# Side-chain swaps in an antibody Fv against a MerR family regulator

A tyrosine on a helical surface, with glutamates and arginines around it, marks the site considered here. The target is a MerR family transcriptional regulator from an Actinomycetes bacterium, possibly a single domain of it.

Target sequence: MIENHIRTLLDAPEAGEGAPTLAHIEEMLTAGYARAMAIEGEQWRLQRRIVDIALRLADEYNELQARELRKLARELRAVEEDLVGIRALIRSLRARANEARAA

Starting Fv: VH: QVQLVQSGGEVKKPGASVKVSCKASGYNITVYLTSWVRQAPGQGLEWMGWIFKGFNRTKYAQKVQGRVSMTIDTHTSTANMELRSLRSDDTAVYYCAKDDDYDGSPNPPGAIDVWGQGTTVTVSS VL: DVVMTQSPLSLPVTLGQPASISCRSSQSLLDSNGDNNLSWFQQRPGQSPRRLIYKVSNRASGVPDRFSGSGSGTDFTLKISRVEAEDVGVYYCMQGTHEPFTFGGGTKVEIK

Here is the predicted structure of the unmutated complex.
Amino acid sequence: MIENHIRTLLDAPEAGEGAPTLAHIEEMLTAGYARAMAIEGEQWRLQRRIVDIALRLADEYNELQARELRKLARELRAVEEDLVGIRALIRSLRARANEARAA
Amino acid sequence: QVQLVQSGGEVKKPGASVKVSCKASGYNITVYLTSWVRQAPGQGLEWMGWIFKGFNRTKYAQKVQGRVSMTIDTHTSTANMELRSLRSDDTAVYYCAKDDDYDGSPNPPGAIDVWGQGTTVTVSS
Amino acid sequence: DVVMTQSPLSLPVTLGQPASISCRSSQSLLDSNGDNNLSWFQQRPGQSPRRLIYKVSNRASGVPDRFSGSGSGTDFTLKISRVEAEDVGVYYCMQGTHEPFTFGGGTKVEIK
């Protein structure tokens, strides 16, 4: 997962020979934003499906659809946590880039 | 070194369009917001909007909504702003700027950092 | 829109003396992350703006330590501890919490 690659970069020294270059930090920012966009797409798709199934259940109860709704709700919660996580990593990468420019 | 170099000044008639370009160097233009701000002669600063290429996202100030388009050319590291249907009150110096605080959230804070040198646009009949 | 009110509009100062510029917002600038997104810019005659301070009190790289910022919520201050000749220009505050982002009207600093 790109999240682990970002965490590995953030664990590297802030300065000196082992520190990531500004170019490398910006490559990780590119990947982080692409990941965040993918997670946002997943969130939107889950939200649409949840609404669709909820409307069908309101018209006529169906046990199989009720189970699917519960599964999708858990998936949506997990996706929302992932979105919070990647945004926090992006903020940390930007802080690292700013320090690299100031050095 | 972070630097933004803008296209040269222009004189336009009312109803025309203008395109201001802004070449970025010293950073990856796709991972930062580019903001546009203008300054009418002898007046203060007015925010026009921002573009973020990494998310294909733009936001325009309501005052210019419908008349403005902002794009990023990643190959040339160049931001472009086009303002259409020009009026005399669009006479201003137009600045591009790098924004410093965006994490992909829908409502990023404004954190303008480095400014271009400005492009004077004069709209007169 | 958030109105940013600067005072004074004109600030004649004596070299070597302190200067203080006030910026007041019509709404709190505190965002959901706990940051007040208030910046200060200097525009020297004939130049583009230059960032001095971001998030109230953080000096931008290369800005002399005679510049400091303070405040919270709706009231913010830029201080120059000892004014130098190169400090002549117009100073703007900007709020970056609420779209559309807005600037103060500017404070012209000049040497008496």

All structures are modeled, so every effect on binding is a prediction and not a measurement. Numbering is sequential along each chain. Binder residues carry VH or VL, and unlabeled residues belong to the target. Each candidate is made from, and compared with, the working design, the best so far.

## The charged contacts and CDR-H1

The first candidate has leucine in place of VH Arg57, tyrosine in place of VH Asp100 and threonine in place of VL Asp35. The original residues, respectively, form a salt bridge with Glu40, make a backbone hydrogen bond with Arg94 and graze Arg91. With these swaps, the binder is predicted to end up binding worse. No reliable pose emerges, though leaving Glu40 without a charged partner may contribute.

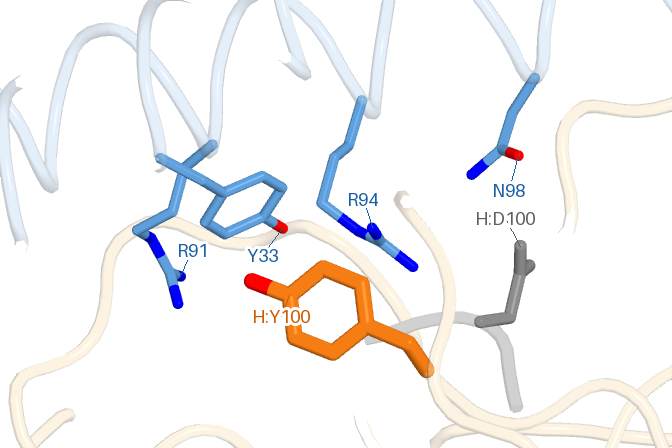
Tyrosine (orange) in place of VH Asp100 (gray), overlaid on the earlier pose, with target Tyr33, Arg91, Arg94 and Asn98 in blue. In every panel, a dashed line is a polar contact in that particular model; a bond that most other predictions lack is treated as absent in the text.

Next come isoleucine in place of VH Val31, serine in place of VH Asp100 and asparagine in place of VL Asp35. The valine rests against Leu29, Thr30 and Tyr33 and, like VH Asp100, has a backbone hydrogen bond with Arg94, while VL Asp35 grazes Arg91. Under these swaps, predicted affinity moves upward, and all three enter the working design. Isoleucine also reaches Glu26, both bonds to Arg94 persist, and VL Asn35 makes no steady contact. Backbone hydrogen bonds from VH Asn28 to Glu26 and VH Tyr102 to Arg94 disappear. Fuller packing may explain the gain, although this candidate does not separate the swaps.

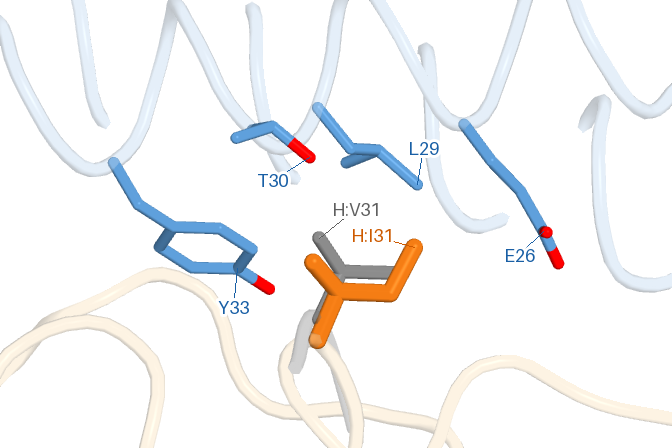
Isoleucine in place of VH Val31, with Glu26, Leu29, Thr30 and Tyr33.

Another candidate carries tryptophan in place of VH Tyr27, tyrosine in place of VH Asn28 and asparagine in place of VH Arg57. VH Tyr27 brushes Arg101, VH Asn28 brushes Glu26 and Arg101, and VH Arg57 pairs with Glu40. Assuming the binder acquires these swaps, the complex is expected to be far less stable. Its geometry is uncertain, but added bulk and the missing charge are both plausible causes.

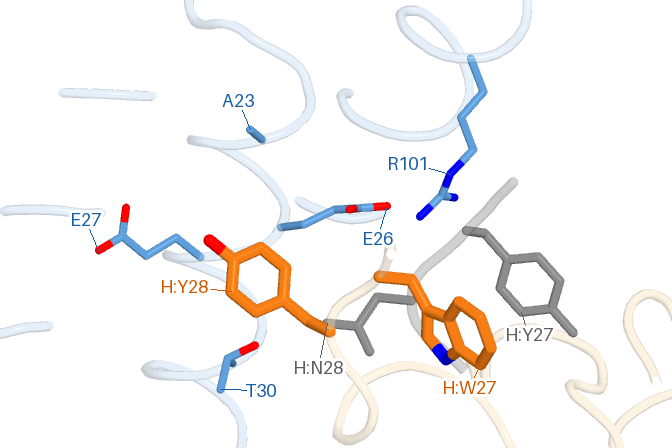
Tryptophan in place of VH Tyr27 and tyrosine in place of VH Asn28, with Glu26, Thr30 and Arg101.

## CDR-H2 along Tyr33 and Glu40

Glutamate in place of VH Phe52 is combined with tryptophan in place of VH Phe55 and lysine in place of VH Ser100. Both phenylalanines lie against Tyr33, VH Phe55 also meets Met37, and the serine has the backbone bond with Arg94. As for this set, the modeled binder ends up binding far worse. It cannot be placed reliably, perhaps because glutamate suits an aromatic contact poorly or lysine repels the target's arginines.

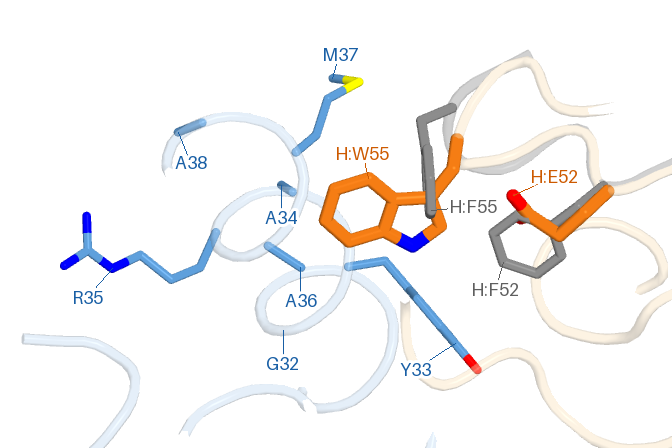
Glutamate in place of VH Phe52 and tryptophan in place of VH Phe55, overlaid on the earlier pose near Tyr33, Ala36 and Met37.

Lysine in place of VH Arg57 changes only the salt-bridge partner of Glu40. Under this swap, computed affinity moves sharply downward. The new contacts are unresolved, but keeping the positive charge is apparently not sufficient in this background.

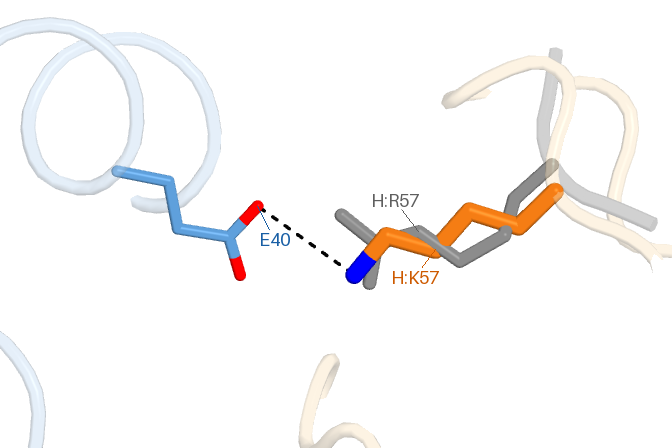
Lysine in place of VH Arg57, with Glu40.

## CDR-H1 against Leu29 and Thr30

Valine in place of VH Ile31 restores the starting residue where isoleucine contacts Glu26, Leu29, Thr30, Tyr33 and Arg94. With valine back, the complex is predicted to be far less stable. No dependable pose results. Losing a single carbon probably reduces packing, which suggests that isoleucine contributes to the earlier gain.

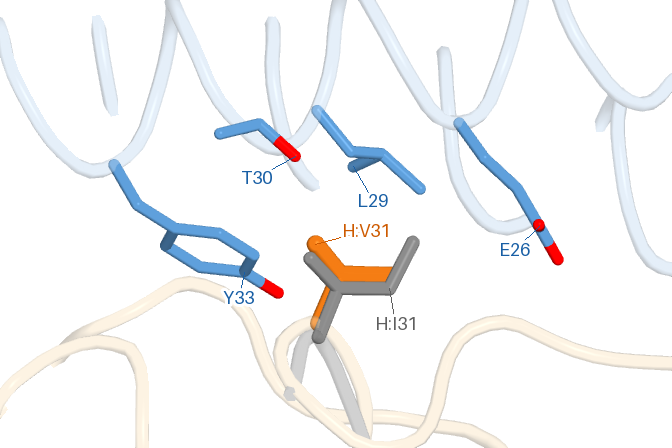
Valine in place of VH Ile31, with Glu26, Leu29, Thr30 and Tyr33.

Glutamine in place of VH Ile31 offers an amide to the same patch. Here the binder is expected to end up binding far worse. Its placement is uncertain, but a polar tip may be a poor match for Leu29 and the Tyr33 ring.

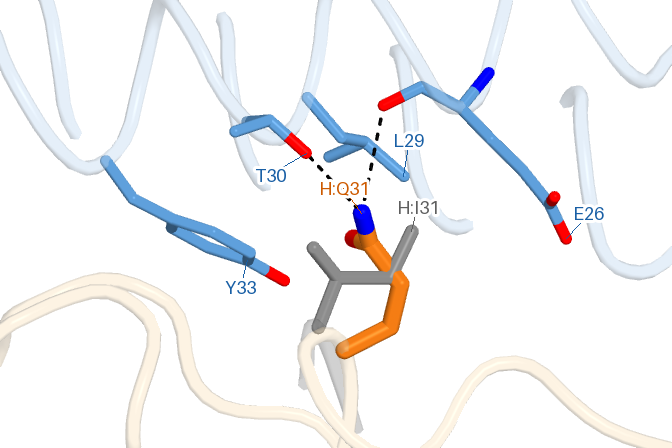
Glutamine in place of VH Ile31, with Glu26, Leu29, Thr30 and Tyr33.

## CDR-H3 and the surroundings of Tyr33

One candidate has glutamate in place of VH Tyr32, tryptophan in place of VH Asp103 and isoleucine in place of VH Gly104. The tyrosine hydrogen-bonds to Glu26, Arg94 and Arg101, the aspartate forms a salt bridge with Arg91, and the glycine skims Tyr33, Glu40 and Arg87. Under these swaps, predicted affinity drops steeply. No binding mode is established. Removing the partner of Arg91 or crowding the loop could be responsible.

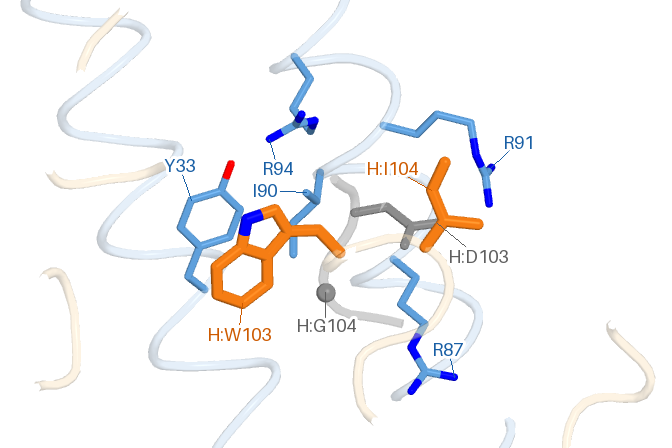
Tryptophan in place of VH Asp103 and isoleucine in place of VH Gly104, with Tyr33, Arg87, Arg91 and Arg94.

Isoleucine in place of VH Tyr102 accompanies asparagine in place of VH Asp103 and threonine in place of VL Ser61. The outgoing residues supply, respectively, a backbone hydrogen bond with Tyr33, the Arg91 salt bridge and contact with Ala102. Given these swaps, the modeled complex is far less stable. Its contacts cannot be assigned, although neutral asparagine could not preserve the salt bridge.

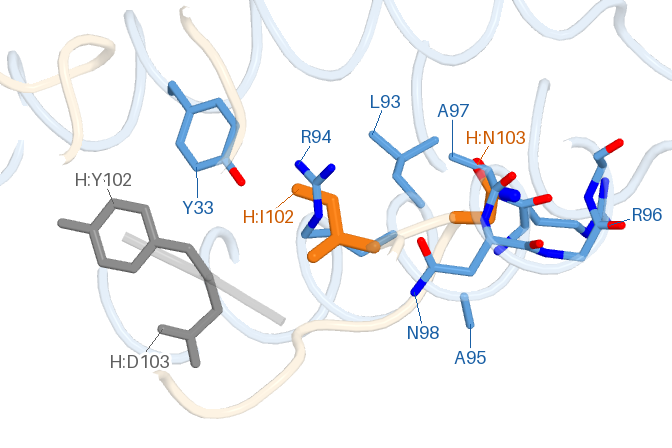
Isoleucine in place of VH Tyr102 and asparagine in place of VH Asp103, overlaid on the earlier pose near Tyr33, Arg94 and Asn98.

Methionine in place of VH Phe52 substitutes a flexible chain for the ring lying against Tyr33. As for this swap, the binder ends up with far worse predicted binding. The pose is doubtful, but hydrophobicity alone seems unable to replace the flat ring.

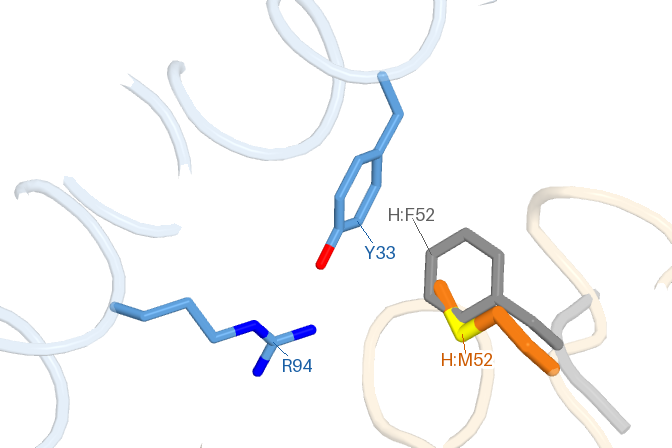
Methionine in place of VH Phe52, with Tyr33 and Arg94.

Serine in place of VH Tyr102 shrinks the residue that shares a backbone hydrogen bond with Tyr33. Under this swap, expected affinity falls a long way. No clear arrangement emerges. The ring may support the loop's shape, a role the hydrogen bond alone would not reveal.

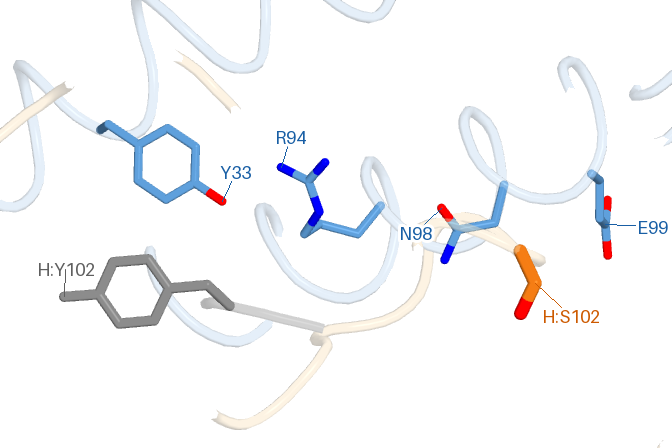
Serine in place of VH Tyr102, overlaid on the earlier pose near Tyr33, Arg94 and Asn98.

Tyrosine in place of VH Phe52 comes with glutamate in place of VH Tyr102 and leucine in place of VL Ser61. Both original VH residues contact Tyr33, and the serine touches Ala102. Assuming these swaps, the complex is computed to be far less stable. Without a trustworthy pose, the added hydroxyl at VH position 52 cannot be singled out.

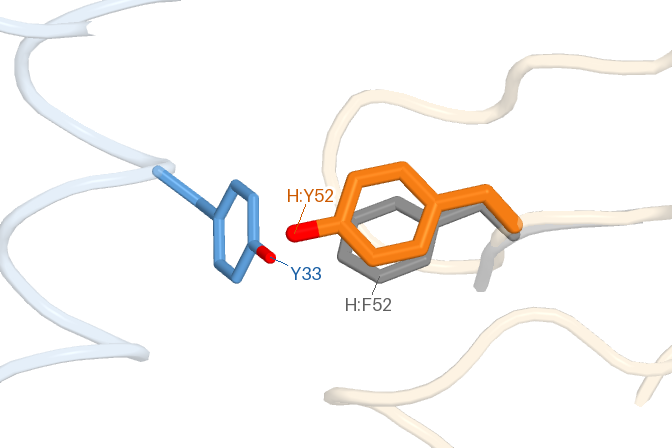
Tyrosine in place of VH Phe52, overlaid on the earlier pose beside Tyr33.

The next candidate has glutamine in place of VH Gly104, histidine in place of VH Pro106 and aspartate in place of VL Ser61. The glycine and proline both graze Arg87, and the serine touches Ala102. With this set, the binder is predicted to end up binding far worse. Its contacts are undetermined, but glycine and proline often set loop geometry, which may be disturbed here.

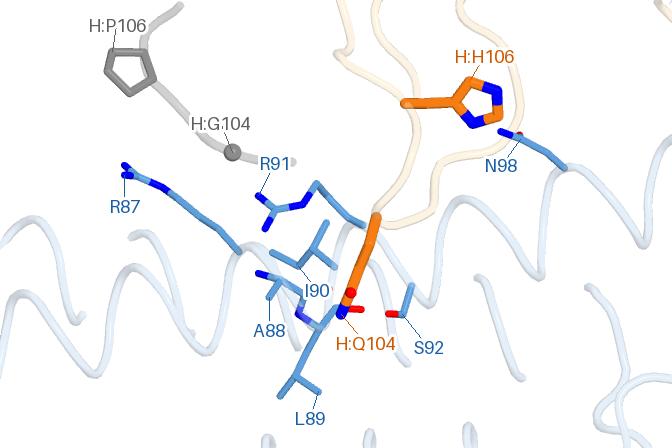
Glutamine in place of VH Gly104 and histidine in place of VH Pro106, overlaid on the earlier pose near Arg87, Ile90 and Arg91.

Glutamate in place of VH Tyr102, a hydrogen-bond partner of Tyr33, is now tested alone. Under this swap, modeled affinity moves far downward. The pose is again unreliable. Together with the serine result, this suggests a need for the ring that an acid cannot meet, despite the target's arginines.

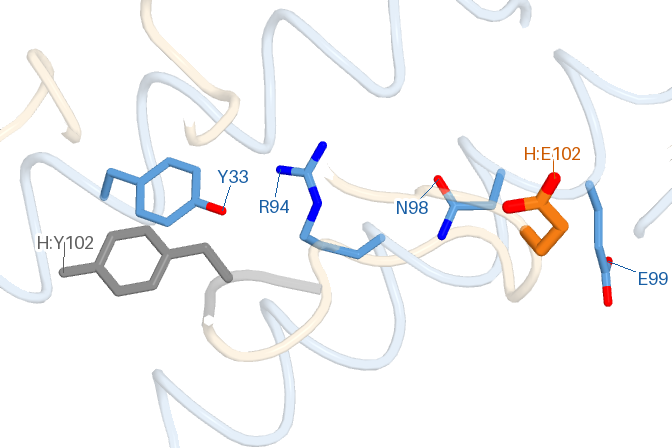
Glutamate in place of VH Tyr102, overlaid on the earlier pose near Tyr33, Arg94 and Asn98.

## The helix face from Glu26 to Glu40

Leucine in place of VH Ile31 joins methionine in place of VH Phe55 and lysine in place of VH Arg57. The isoleucine covers Glu26, Leu29, Thr30 and Tyr33, the phenylalanine meets Tyr33 and Met37, and the arginine pairs with Glu40. Assuming the binder acquires these swaps, the complex is predicted to be far more stable, and this becomes the working design.

Leucine gives up Thr30 but keeps the other contacts, including the backbone bond with Arg94. Methionine adds Ala36, and lysine maintains the Glu40 salt bridge. Because lysine alone fares so poorly, its effect apparently depends on the accompanying swaps, perhaps through a better fit along the helix. No single swap can take the credit.

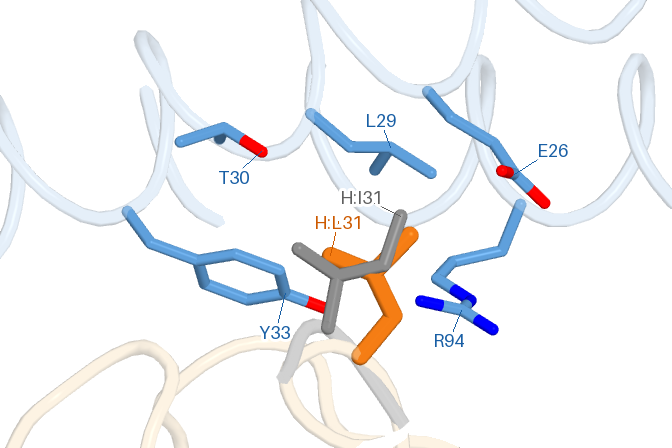
Leucine in place of VH Ile31, with Glu26, Leu29, Thr30, Tyr33 and Arg94.

Valine in place of VH Phe52 puts a short, branched side chain where the ring meets Tyr33. As for this swap, the binder is expected to end up binding worse. Valine makes no steady contact, probably because it is too short. VH Leu31 gains a backbone hydrogen bond with Tyr33, while VH Tyr102 packs against Tyr33 and shifts its backbone bond from there to Arg94. These adjustments seem not to compensate.

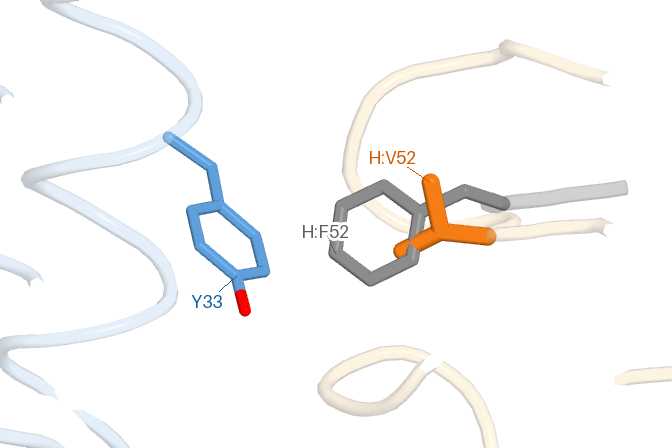
Valine in place of VH Phe52, with Tyr33.

## CDR-H1 beside Arg94

Glutamine in place of VH Tyr32 replaces a residue that leans on Arg94 and hydrogen-bonds to it and to Arg101. Under this swap, predicted affinity moves upward, and the working design keeps it. Glutamine only brushes Arg94, so its contacts do not explain the gain.

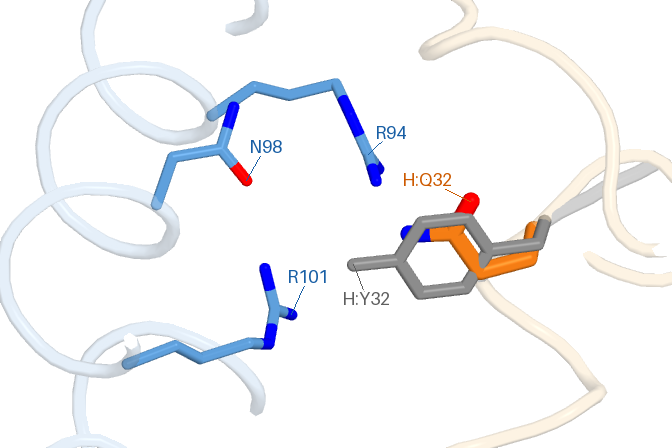
Glutamine in place of VH Tyr32, with Arg94, Asn98 and Arg101.

## The whole interface

This last candidate is the best overall, with a confidently modeled interface and far better predicted binding than the start. It carries VH Leu31, VH Gln32, VH Met55, VH Lys57, VH Ser100 and VL Asn35.

Final Fv: VH: QVQLVQSGGEVKKPGASVKVSCKASGYNITLQLTSWVRQAPGQGLEWMGWIFKGMNKTKYAQKVQGRVSMTIDTHTSTANMELRSLRSDDTAVYYCAKDSDYDGSPNPPGAIDVWGQGTTVTVSS VL: DVVMTQSPLSLPVTLGQPASISCRSSQSLLDSNGNNNLSWFQQRPGQSPRRLIYKVSNRASGVPDRFSGSGSGTDFTLKISRVEAEDVGVYYCMQGTHEPFTFGGGTKVEIK

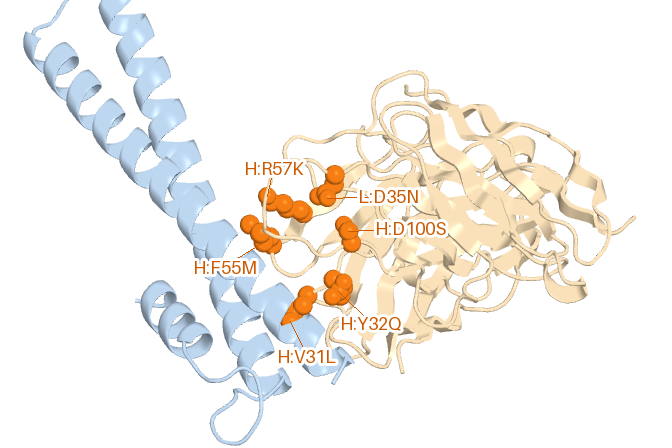
The final complex, with the target pale blue, the binder pale orange and side chains that differ from the start as orange spheres.

The predictions favor nonpolar packing around Tyr33: leucine or isoleucine at VH position 31, phenylalanine at VH position 52 and, in the combination tested, methionine at VH position 55. They also favor keeping VH Tyr102 and complementing the surrounding charges. In the final model, VH Lys57 pairs with Glu40, VH Asp103 with Arg91 and VH Asp101 with Arg94. VH Asp101 also hydrogen-bonds to Asn98, and VH Gly104 makes a backbone hydrogen bond with Arg87. At VH position 32, glutamine is preferred to tyrosine.

The same predictions argue against a shorter or polar residue at VH position 31, loss of the ring at VH position 52 or 102, and lysine at VH position 57 without its companion swaps. They also discourage replacing VH Asp103 or VH Gly104, although that evidence comes only from combined swaps.